Target, a DUF4412 domain-containing protein from Weeksellaceae: MKNIFLLLTFILGFTSYAQKVELENFQLTSYDINSSDKIEFSSYSTIDKNGMLNVYINGYKTETYYSYQLNDAEIKSINKLGKEDLENFIAKRQLDPNHFYAGNRNYISFQKNGKKKEICFILPLMNSEFSEVLKMLEKTIYSQQNVAKISKFDIDFNKLQIDILKQNQIDNYLPQKQLPPPPMSR

Starting nanobody binder, numbered sequentially along its chain: QVQLVESGGGLVQPGGSLRLSCAASGFTFDSYVHLLMGWFRQAPGQGLEAVAAIKIFTGTIYYADSVKGRFTISRDNSKNTLYLQMNSLRAEDTAVYYCAADIYDIDDDDGFYEYWGQGTLVTVSS

The predicted pose of the binder on its target:
């Protein structure tokens, strides 16, 4: 009896210690739409079940592939995105009239309970819970310090472009591609 | 202390060409993932108008509709310099042209162009 109880305690303690990613096939794409209405990819990231973040970055004349192991707190934060429909994280559907947004356009997709969930977004339109998770991911993706460069991995950019264009027709409230407004103080 | 210095303005006939340069100092183009640089212009008695912009890290380019197909924004990261090639110039392109830079901070998104050059005058006149 004591040995069976100790074994169960070890098994439960061991499994409770290892935080798992609850979102299947998670990807985050950062992109822009240029003046010719073409999608240009800035980064593409995946997260596996154990919280390994695999990153592609498309810099000027350079491409970088690397990995980063997310910690338990970071994995717990990412799992919050699966708690409700992604549309419920939208806080507003238009920027304030004088707000120019110069950050990335983003596309998330994953599966939860066999159902695909996806959204195109910009951070200023999302609520704080969603935005805190995505700020953590963006800082990790672009920090590039002490990263383990990895071999190139396959990215189906043609499918990704199709998926983004389809999703943008659903998330049609996103700002149109426009030049930044002139600053008030100059 | 960041400085942006434009050059290459002058007098040109309609249909002519000019190339503007913007030399940056106090930062390097390679230092930022979210560096947006652009060209703005102000005609006499008019407000500022955005002309073209580029996200330095990715090379993503934006143009005003009035200049598409005539103007080309580019940069040379090794020279820390932004360019505007202006072709097929028209009288309405007459303006002071400014170089500007914006560094997006995900924690403080206020949407400002923080750094500006002194401007360079372009006059298109027959």
């Amino acid at each position: 009896m004591k040995n069976i109880f100790l074994l169960l305690t070890f098994i439960l303690g061991f499994t409770s210690y290892a935080q798992k990613v609850e979102l299947e096939n998670f990807q985050l794409t950062s992109y822009d739409i240029n003046s010719s209405d073409k999608i240009e990819f800035s980064s593409y990231s995946t997260i596996d079940k154990n919280g390994m973040l695999n990153v592609y970055i498309n810099g000027y004349k350079t491409e970088t592939y690397y990995s980063y192991q997310l910690n338990d707190a970071e994995i717990k934060s990412i799992n919050k995105l699966g708690k409700e429909d992604l549309e419920n994280f939208i806080a507003k559907r238009q920027l304030d009239p004088n707000h120019f947004y110069a950050g990335n356009r983003n596309y998330i997709s994953f599966q939860k309970n066999g159902k695909k969930k996806e959204i195109c977004f910009i951070l200023p339109l999302m609520n704080s819970e969603f935005s805190e998770v995505l700020k953590m991911l963006e800082k990790t993706i672009y920090s590039q310090q002490n990263v383990a460069k990895i071999s190139k991995f396959d990215i189906d950019f043609n499918k990704l472009q199709i998926d983004i264009l389809k999703q943008n027709q659903i998330d049609n409230y996103l700002p149109q591609k426009q030049l930044p407004p002139p600053p008030m103080s100059r | 202390q960041v400085q942006l210095v434009e050059s290459g303005g002058g007098l040109v006939q309609p249909g002519g060409s000019l190339r503007l340069s913007c030399a940056a100092s106090g930062f390097t183009f390679d230092s930022y993932v979210h560096l947006l640089m652009g060209w703005f212009r102000q005609a006499p008695g008019q407000g500022l108008e955005a002309v073209a912009a580029i996200k330095i890290f990715t090379g993503t380019i934006y143009y005003a509709d009035s200049v598409k197909g005539r103007f080309t924004i580019s940069r040379d990261n090794s020279k820390n310099t932004l360019y505007l090639q202006m072709n097929s110039l028209r009288a309405e392109d007459t303006a002071v042209y400014y170089c500007a830079a914006d560094i997006y901070d995900i924690d403080d998104d206020d949407g400002f162009y923080e750094y500006w050059g002194q401007g360079t005058l372009v006059t298109v006149s027959s």

All structures and binding outcomes below are computational predictions, and none was measured experimentally.

## Mutant 1: positions 33 and 61

With Val33 to Leu and Ile61 to Gln, the predicted affinity of the binder fell sharply. In the starting design, Val33 in CDR1 lay against Tyr142 on a target helix, and the backbone of Ile61 in CDR2 hydrogen-bonded to target Ser35. The mutant could not be placed reliably on the target, so neither mutation could be singled out. The starting design remained the reference.

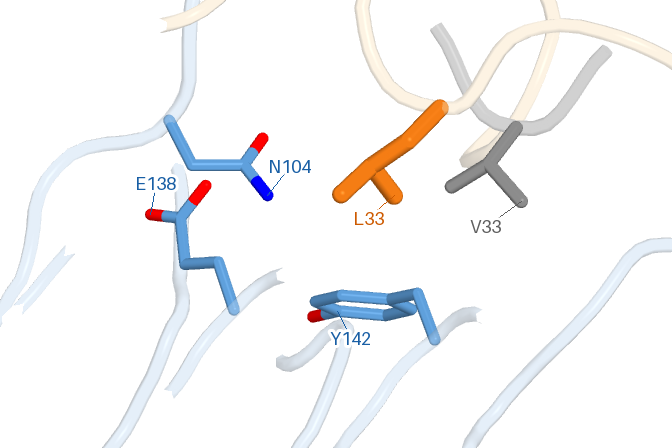
Binder Val33 to Leu near target Asn104, Glu138 and Tyr142, with the old side chain in gray, the new one in orange and target residues in blue. Throughout, dashed lines are the polar contacts of just the one model drawn; some don't hold up in repeat predictions, and the text doesn't count them.

## Mutant 2: positions 61 and 62

The mutant combining Ile61 to Thr and Tyr62 to Thr showed a large loss in predicted affinity. These CDR2 neighbors had engaged separate target loops, Ile61 through backbone bonds to target Ser35 and Tyr62 through contact with target Leu179. No dependable binding geometry emerged. Threonine may have been too short to replace the tyrosine ring, although position 61 could also have been responsible.

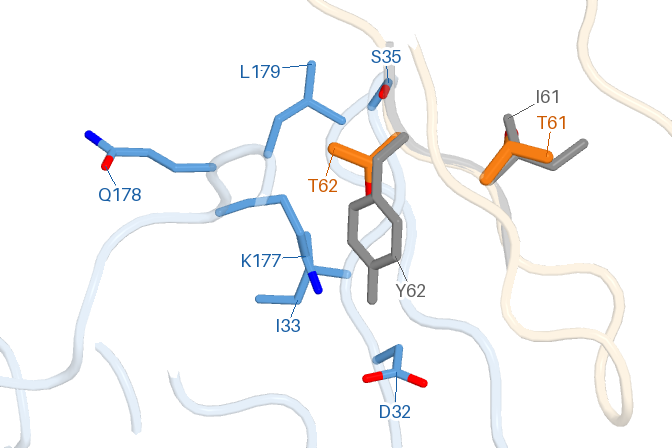
Binder Ile61 to Thr and Tyr62 to Thr, laid onto the earlier design's pose near target Ser35, Gln178 and Leu179.

## Mutant 3: position 58

For the binder carrying Thr58 to Phe, predicted association was favored over the reference. The CDR2 threonine had contacted Ser42 on a target strand. Phenylalanine kept that contact and also reached target Tyr142, suggesting that a large nonpolar ring usefully bridged the strand and the helix. Binder His34 and Phe112 gained contacts with target Tyr142 and Phe100, respectively, while binder Asn77 lost target Tyr60. This mutant became the reference.

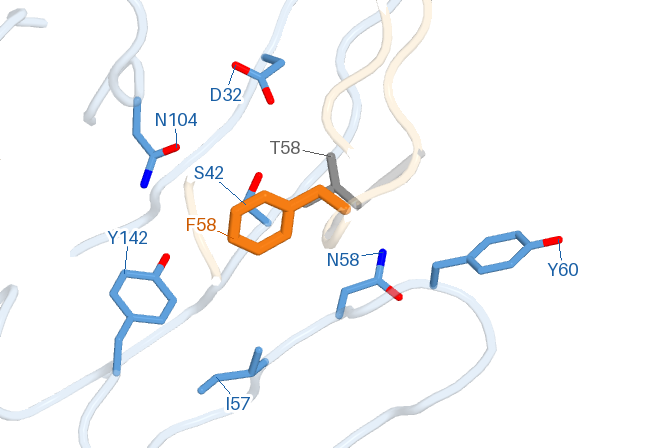
Binder Thr58 to Phe among target Ser42, Tyr60, Asn104 and Tyr142.

## Mutant 4: positions 36 and 58

When the binder underwent Leu36 to Ile and Phe58 to Tyr, its complex was predicted to form much less readily. In CDR1, residue 36 exchanged target Phe100 for Ala102. Binder Tyr58 retained the phenylalanine's contacts and added hydrogen bonds to target Asn104 and Tyr142. Those bonds may not have repaid the cost of removing water from the hydroxyl, or the branching of Ile36 may have fitted poorly.

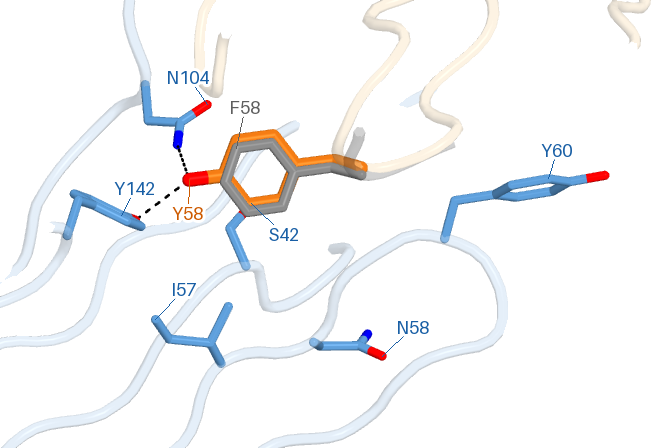
Binder Phe58 to Tyr beside target Ser42, Asn104 and Tyr142.

## Mutant 5: positions 55 and 104

With Lys55 to Arg and Tyr104 to Gln, computed affinity dropped steeply. Lys55 in CDR2 had formed a salt bridge with target Asp32 and a hydrogen bond to the backbone of target Gly103. Tyr104 in CDR3 had covered the target loop from Tyr101 to Gly103. The mutant's position was too uncertain to interpret, but arginine's bulkier charged group and the loss of the aromatic ring were both plausible causes.

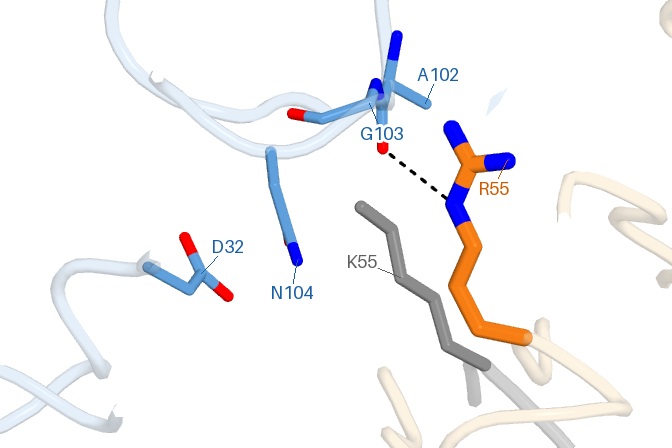
Binder Lys55 to Arg near target Asp32, Ala102, Gly103 and Asn104.

## Mutant 6: positions 58 and 106

Evaluated against the target, Phe58 to Arg with Ile106 to Thr gave a large predicted loss in affinity. Phe58 had spanned target Ser42 and Tyr142, while Ile106 in CDR3 had nestled among target Leu123, Lys135, Glu138 and Lys139. Both mutations replaced nonpolar surface with polar groups, which may have undermined these patches. No reliable complex was obtained to check this.

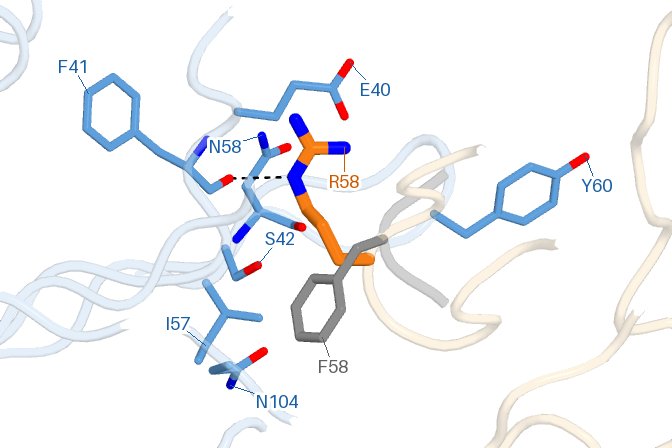
Binder Phe58 to Arg near target Glu40, Ser42, Tyr60 and Asn104.

## Mutant 7: positions 36 and 104

For the binder carrying Leu36 to Ile and Tyr104 to Leu, modelled association was strongly disfavored relative to the reference. Residue 36 again traded target Phe100 for Ala102. Leu104 made no lasting contact where tyrosine had covered target Tyr101 to Gly103, and binder Ile106 lost target Leu123. A flat ring probably suits this stretch of alanine and glycine, but the effect could not be separated from that of Ile36.

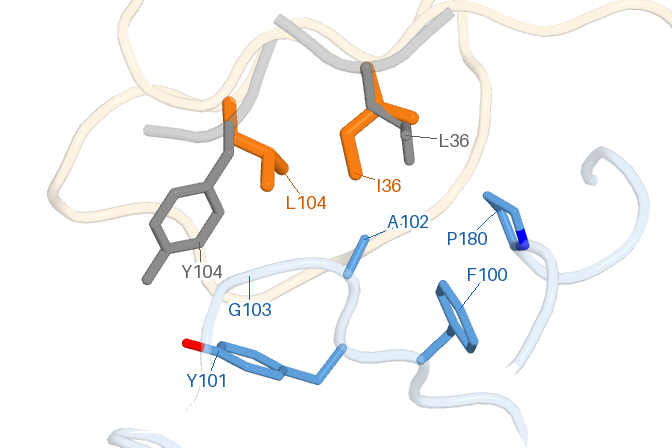
Binder Leu36 to Ile and Tyr104 to Leu alongside target Phe100, Tyr101, Ala102 and Gly103.

## Mutant 8: position 57

After Phe57 to Val, the modelled complex probably formed less readily, though this outcome was uncertain. Valine preserved the backbone hydrogen bond between this CDR2 position and target Tyr60 but lost the ring's contacts with target Ile57 and Gly59, presumably for lack of reach. A salt bridge appeared between binder Glu114 and target Arg186, while binder His34 lost target Tyr142. The mutation was not retained.

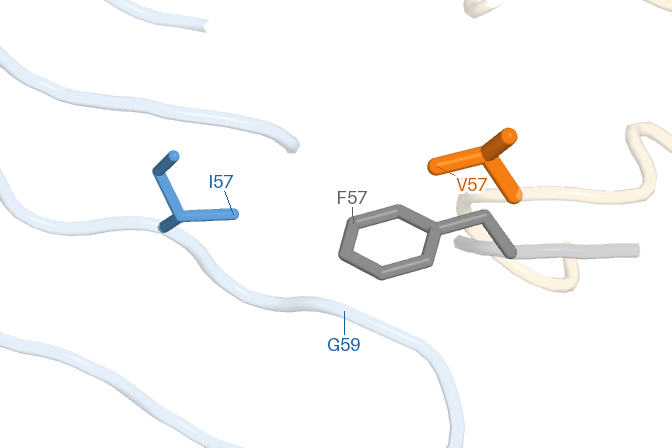
Binder Phe57 to Val opposite target Ile57 and Gly59.

## Mutant 9: positions 57 and 62

With Phe57 to Trp and Tyr62 to Lys, predicted affinity fell far below that of the reference. Phe57 had rested on target Ile57 and Gly59, and Tyr62 on target Gln178 and Leu179. Tryptophan might have crowded the first site, and lysine might have been a poor substitute for a ring at the second. Without a trustworthy model of the complex, both explanations remained tentative.

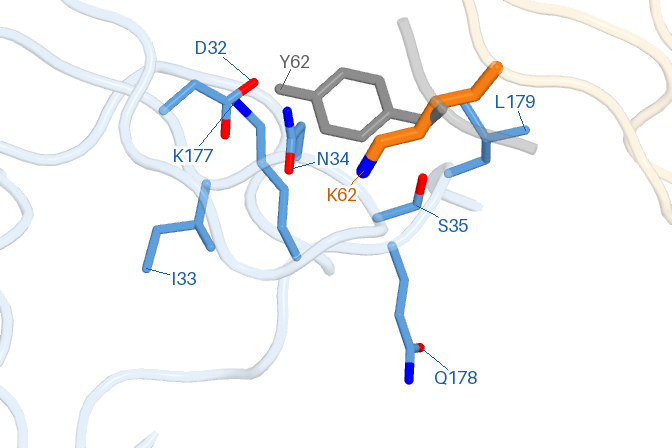
Binder Tyr62 to Lys near target Asn34, Lys177, Gln178 and Leu179.

## Mutant 10: position 106

The Ile106 to Leu mutant showed a loss in computed affinity. Leucine still touched target Glu138 and Lys139 but no longer met Leu123 or Lys135. Further along CDR3, binder Asp109 lost target His99 and binder Phe112 lost target Phe100. Because the two side chains are isomers, shape appeared to matter here beyond hydrophobicity, perhaps also by positioning the rest of the loop.

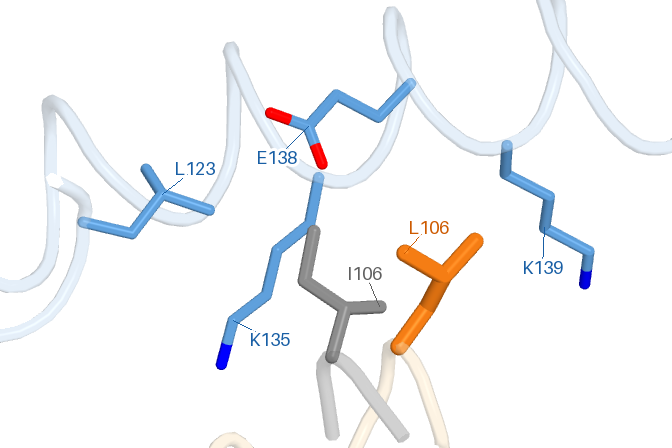
Binder Ile106 to Leu among target Leu123, Lys135, Glu138 and Lys139.

## Mutant 11: position 58

For the binder carrying Phe58 to Leu, predicted association was disfavored relative to the reference. Leucine lay against the target strands at Asp32, Glu40, Phe41, Ser42 and Asn58, but neither it nor binder His34 reached target Tyr142. Broader contact with the strands therefore seemed a poor exchange for the aromatic link to the helix.

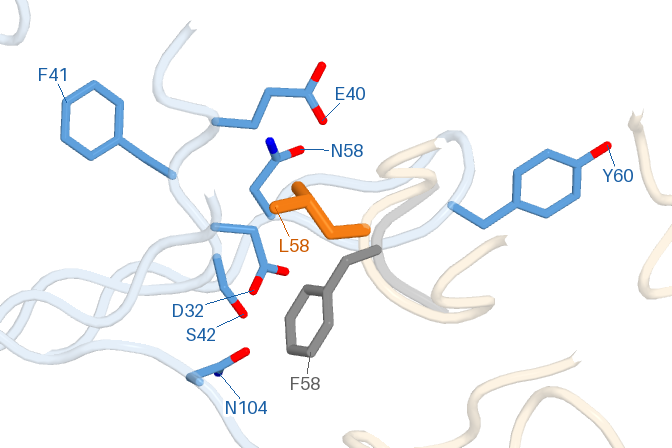
Binder Phe58 to Leu beside target Asp32, Glu40, Phe41, Ser42 and Asn58.

## Mutant 12: position 109

When the binder underwent Asp109 to His, its complex was expected to form about as readily as before. The CDR3 aspartate had touched and hydrogen-bonded to target His99, whereas histidine had no persistent partner. Binder Lys55 gained a bond to the backbone of target Ala102. The lost interaction was apparently minor or compensated, and the reference kept Asp109.

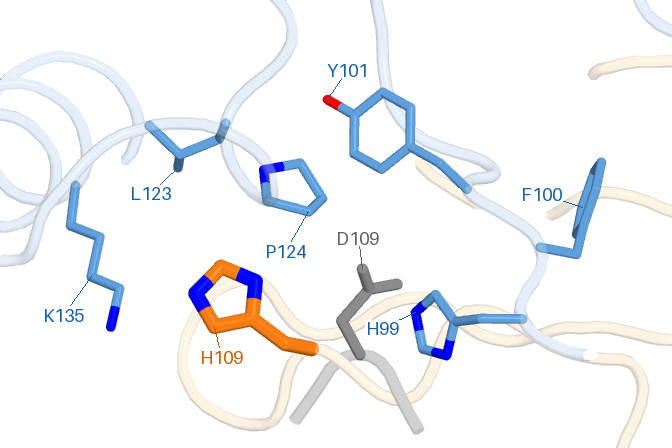
Binder Asp109 to His near target His99, Phe100 and Tyr101.

## Mutant 13: positions 102 and 114

With Asp102 to Val and Glu114 to Asp, predicted affinity rose. Both lay in CDR3, where Asp102 had only grazed target Ala102 and Glu114 had made no stable contact. Neither replacement engaged the target consistently, and some contacts elsewhere disappeared, including the bond from binder Asp109 to target His99, so the contacts did not explain the gain. Removing a charge close to the interface may have helped, but neither mutation was tested alone. Both joined Phe58 in the new reference.

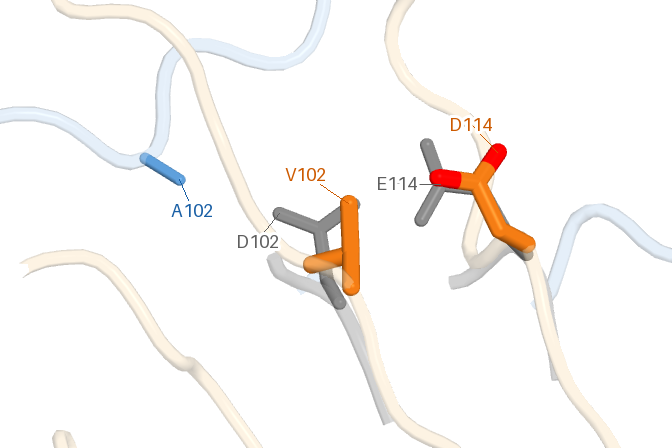
Binder Asp102 to Val and Glu114 to Asp, shown with target Ala102.

## Mutant 14: positions 33 and 58

Assessed against the target, Val33 to Tyr with Phe58 to Asn gave a loss in predicted affinity. Tyr33 maintained valine's contact with target Tyr142. Binder Asn58 hydrogen-bonded to target Asp32 and Ser42 but gave up the ring's contact with Tyr142. This was consistent with a preference for phenylalanine at 58, although the bulkier Tyr33 may have contributed.

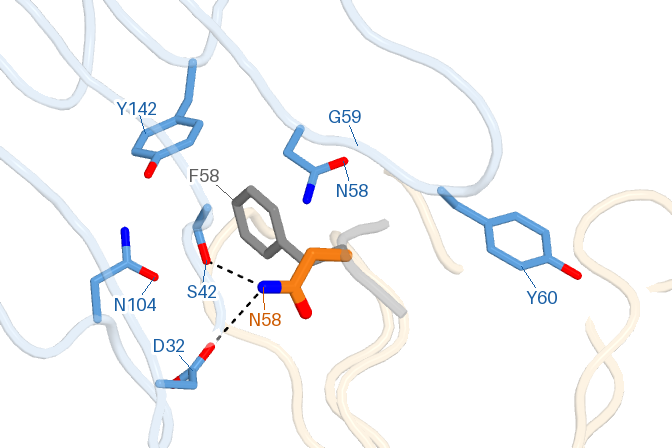
Binder Phe58 to Asn near target Asp32, Ser42 and Tyr142.

## Mutant 15: positions 58 and 106

For the binder carrying Phe58 to Trp and Ile106 to Arg, computed association was heavily disfavored. Tryptophan kept target Ser42 and Tyr142 and added target Ile57 and Asn58. Arginine formed a salt bridge with target Glu138 but lost Leu123 and Lys135, and binder His34 no longer bonded to Glu138. Arginine may thus have sacrificed nonpolar packing while competing for the glutamate, though an oversized Trp58 could not be excluded.

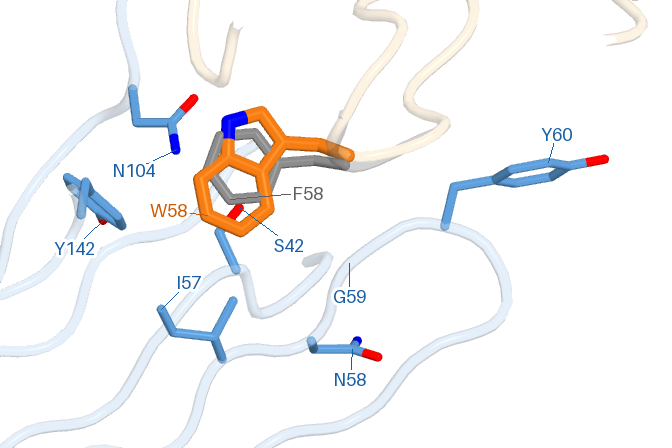
Binder Phe58 to Trp among target Ser42, Ile57, Asn58 and Tyr142.

## Mutant 16: position 112

After Phe112 to Ser, the complex was predicted to form about as readily as that of the reference. In that reference, this CDR3 phenylalanine had no sustained target contact, whereas serine hydrogen-bonded to the backbone of target Phe100 and Ala102. The new bonds may have done little more than replace bonds to water. The mutation was not carried forward.

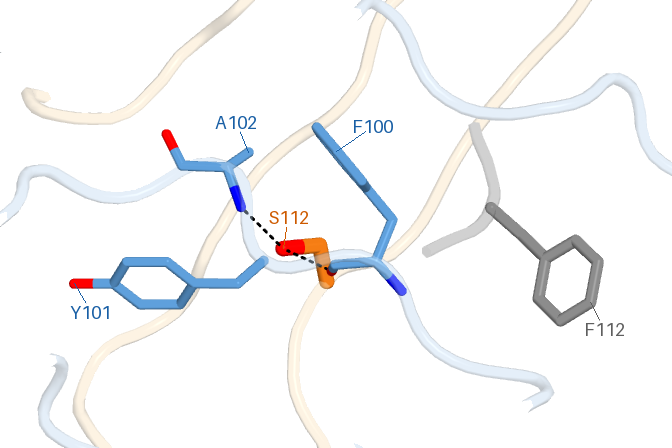
Binder Phe112 to Ser near target Phe100, Tyr101 and Ala102, with the old binder laid onto the new pose.

## Mutant 17: positions 57 and 111

With Phe57 to Asn and Gly111 to Ala, modelled affinity fell greatly. Like valine earlier, asparagine retained the backbone bond to target Tyr60 but lost contact with target Ile57, again suggesting a role for the ring. Position 111 in CDR3 had no regular target partner before or after, but replacing glycine could have restricted the loop's conformation.

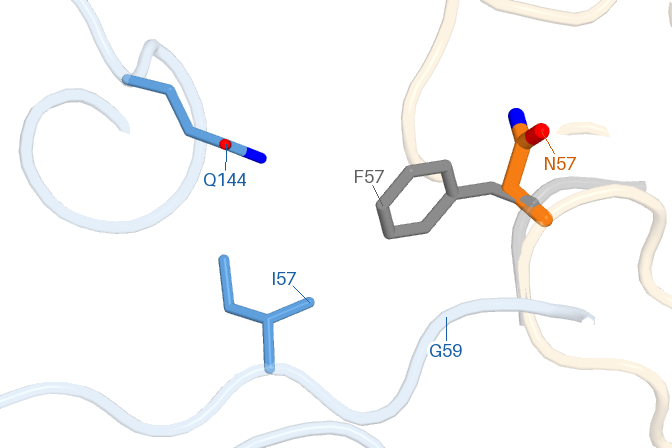
Binder Phe57 to Asn near target Ile57, Gly59 and Gln144.

## Mutant 18: positions 37 and 56

The mutant combining Met37 to Ile and Ile56 to Leu showed a gain in predicted affinity. Residue 37 in CDR1 made no consistent target contact in either form, and residue 56 in CDR2 only brushed target Tyr60 in both. Binder Asp110 gained a hydrogen bond to target His99, while binder Leu36 lost target Phe100. Direct contacts at the mutated sites did not account for the gain, which may have reflected repacking within the nanobody. Both mutations were retained.

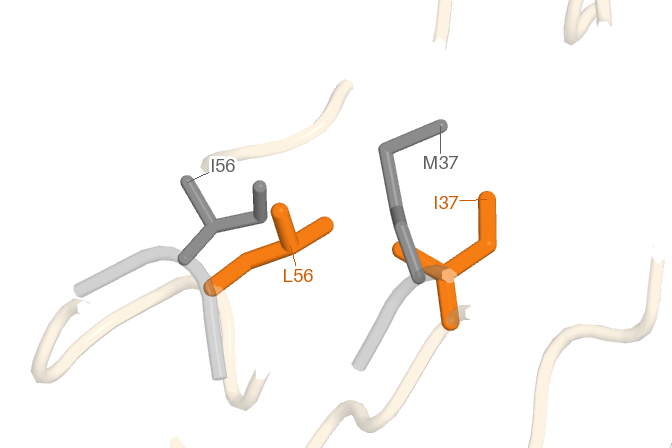
Binder Met37 to Ile and Ile56 to Leu, with no target residue close enough to be drawn.

## Final design and target preferences

The best design combined Met37 to Ile, Ile56 to Leu, Thr58 to Phe, Asp102 to Val and Glu114 to Asp. Its predicted binding was far better than that of the starting design, and its interface was modelled with confidence.

Final sequence: QVQLVESGGGLVQPGGSLRLSCAASGFTFDSYVHLLIGWFRQAPGQGLEAVAAIKLFFGTIYYADSVKGRFTISRDNSKNTLYLQMNSLRAEDTAVYYCAAVIYDIDDDDGFYDYWGQGTLVTVSS

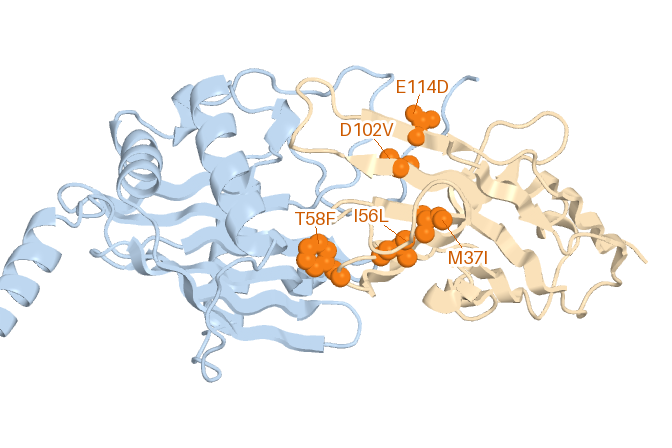
The whole final complex, with the target in pale blue, the binder in pale orange and side chains that differ from the start as orange spheres.

In the final model, CDR2 engaged the target strands and their surroundings. Binder Lys55 paired with target Asp32, and binder Phe57 and Phe58 both touched target Tyr142 and bonded to the backbone of target Tyr60. In CDR3, Val102, Tyr104 and Phe112 lay along the target loop from His99 to Ala102, although Val102 and Phe112 had not done so consistently in earlier models. Binder Val33, His34, Ile106 and Asp107 met the target helix at Tyr142, Glu138, Lys135 and Lys139, respectively. Binder Tyr62, Leu48 and Trp116 contacted the target's proline-rich tail.

The predictions most clearly favored nonpolar side chains of particular shape on the binder: phenylalanine at 58, isoleucine at 106 and probably phenylalanine at 57. Paired mutations gave less direct support for keeping Leu36, the charged Lys55 and the aromatic Tyr62 and Tyr104, and for adopting Val102 with Asp114 and Ile37 with Leu56. Positions 109 and 112 each tolerated the substitution tried. The predictions argued against replacing the key nonpolar residues with smaller, polar or charged ones, even when the replacement added a hydrogen bond or salt bridge.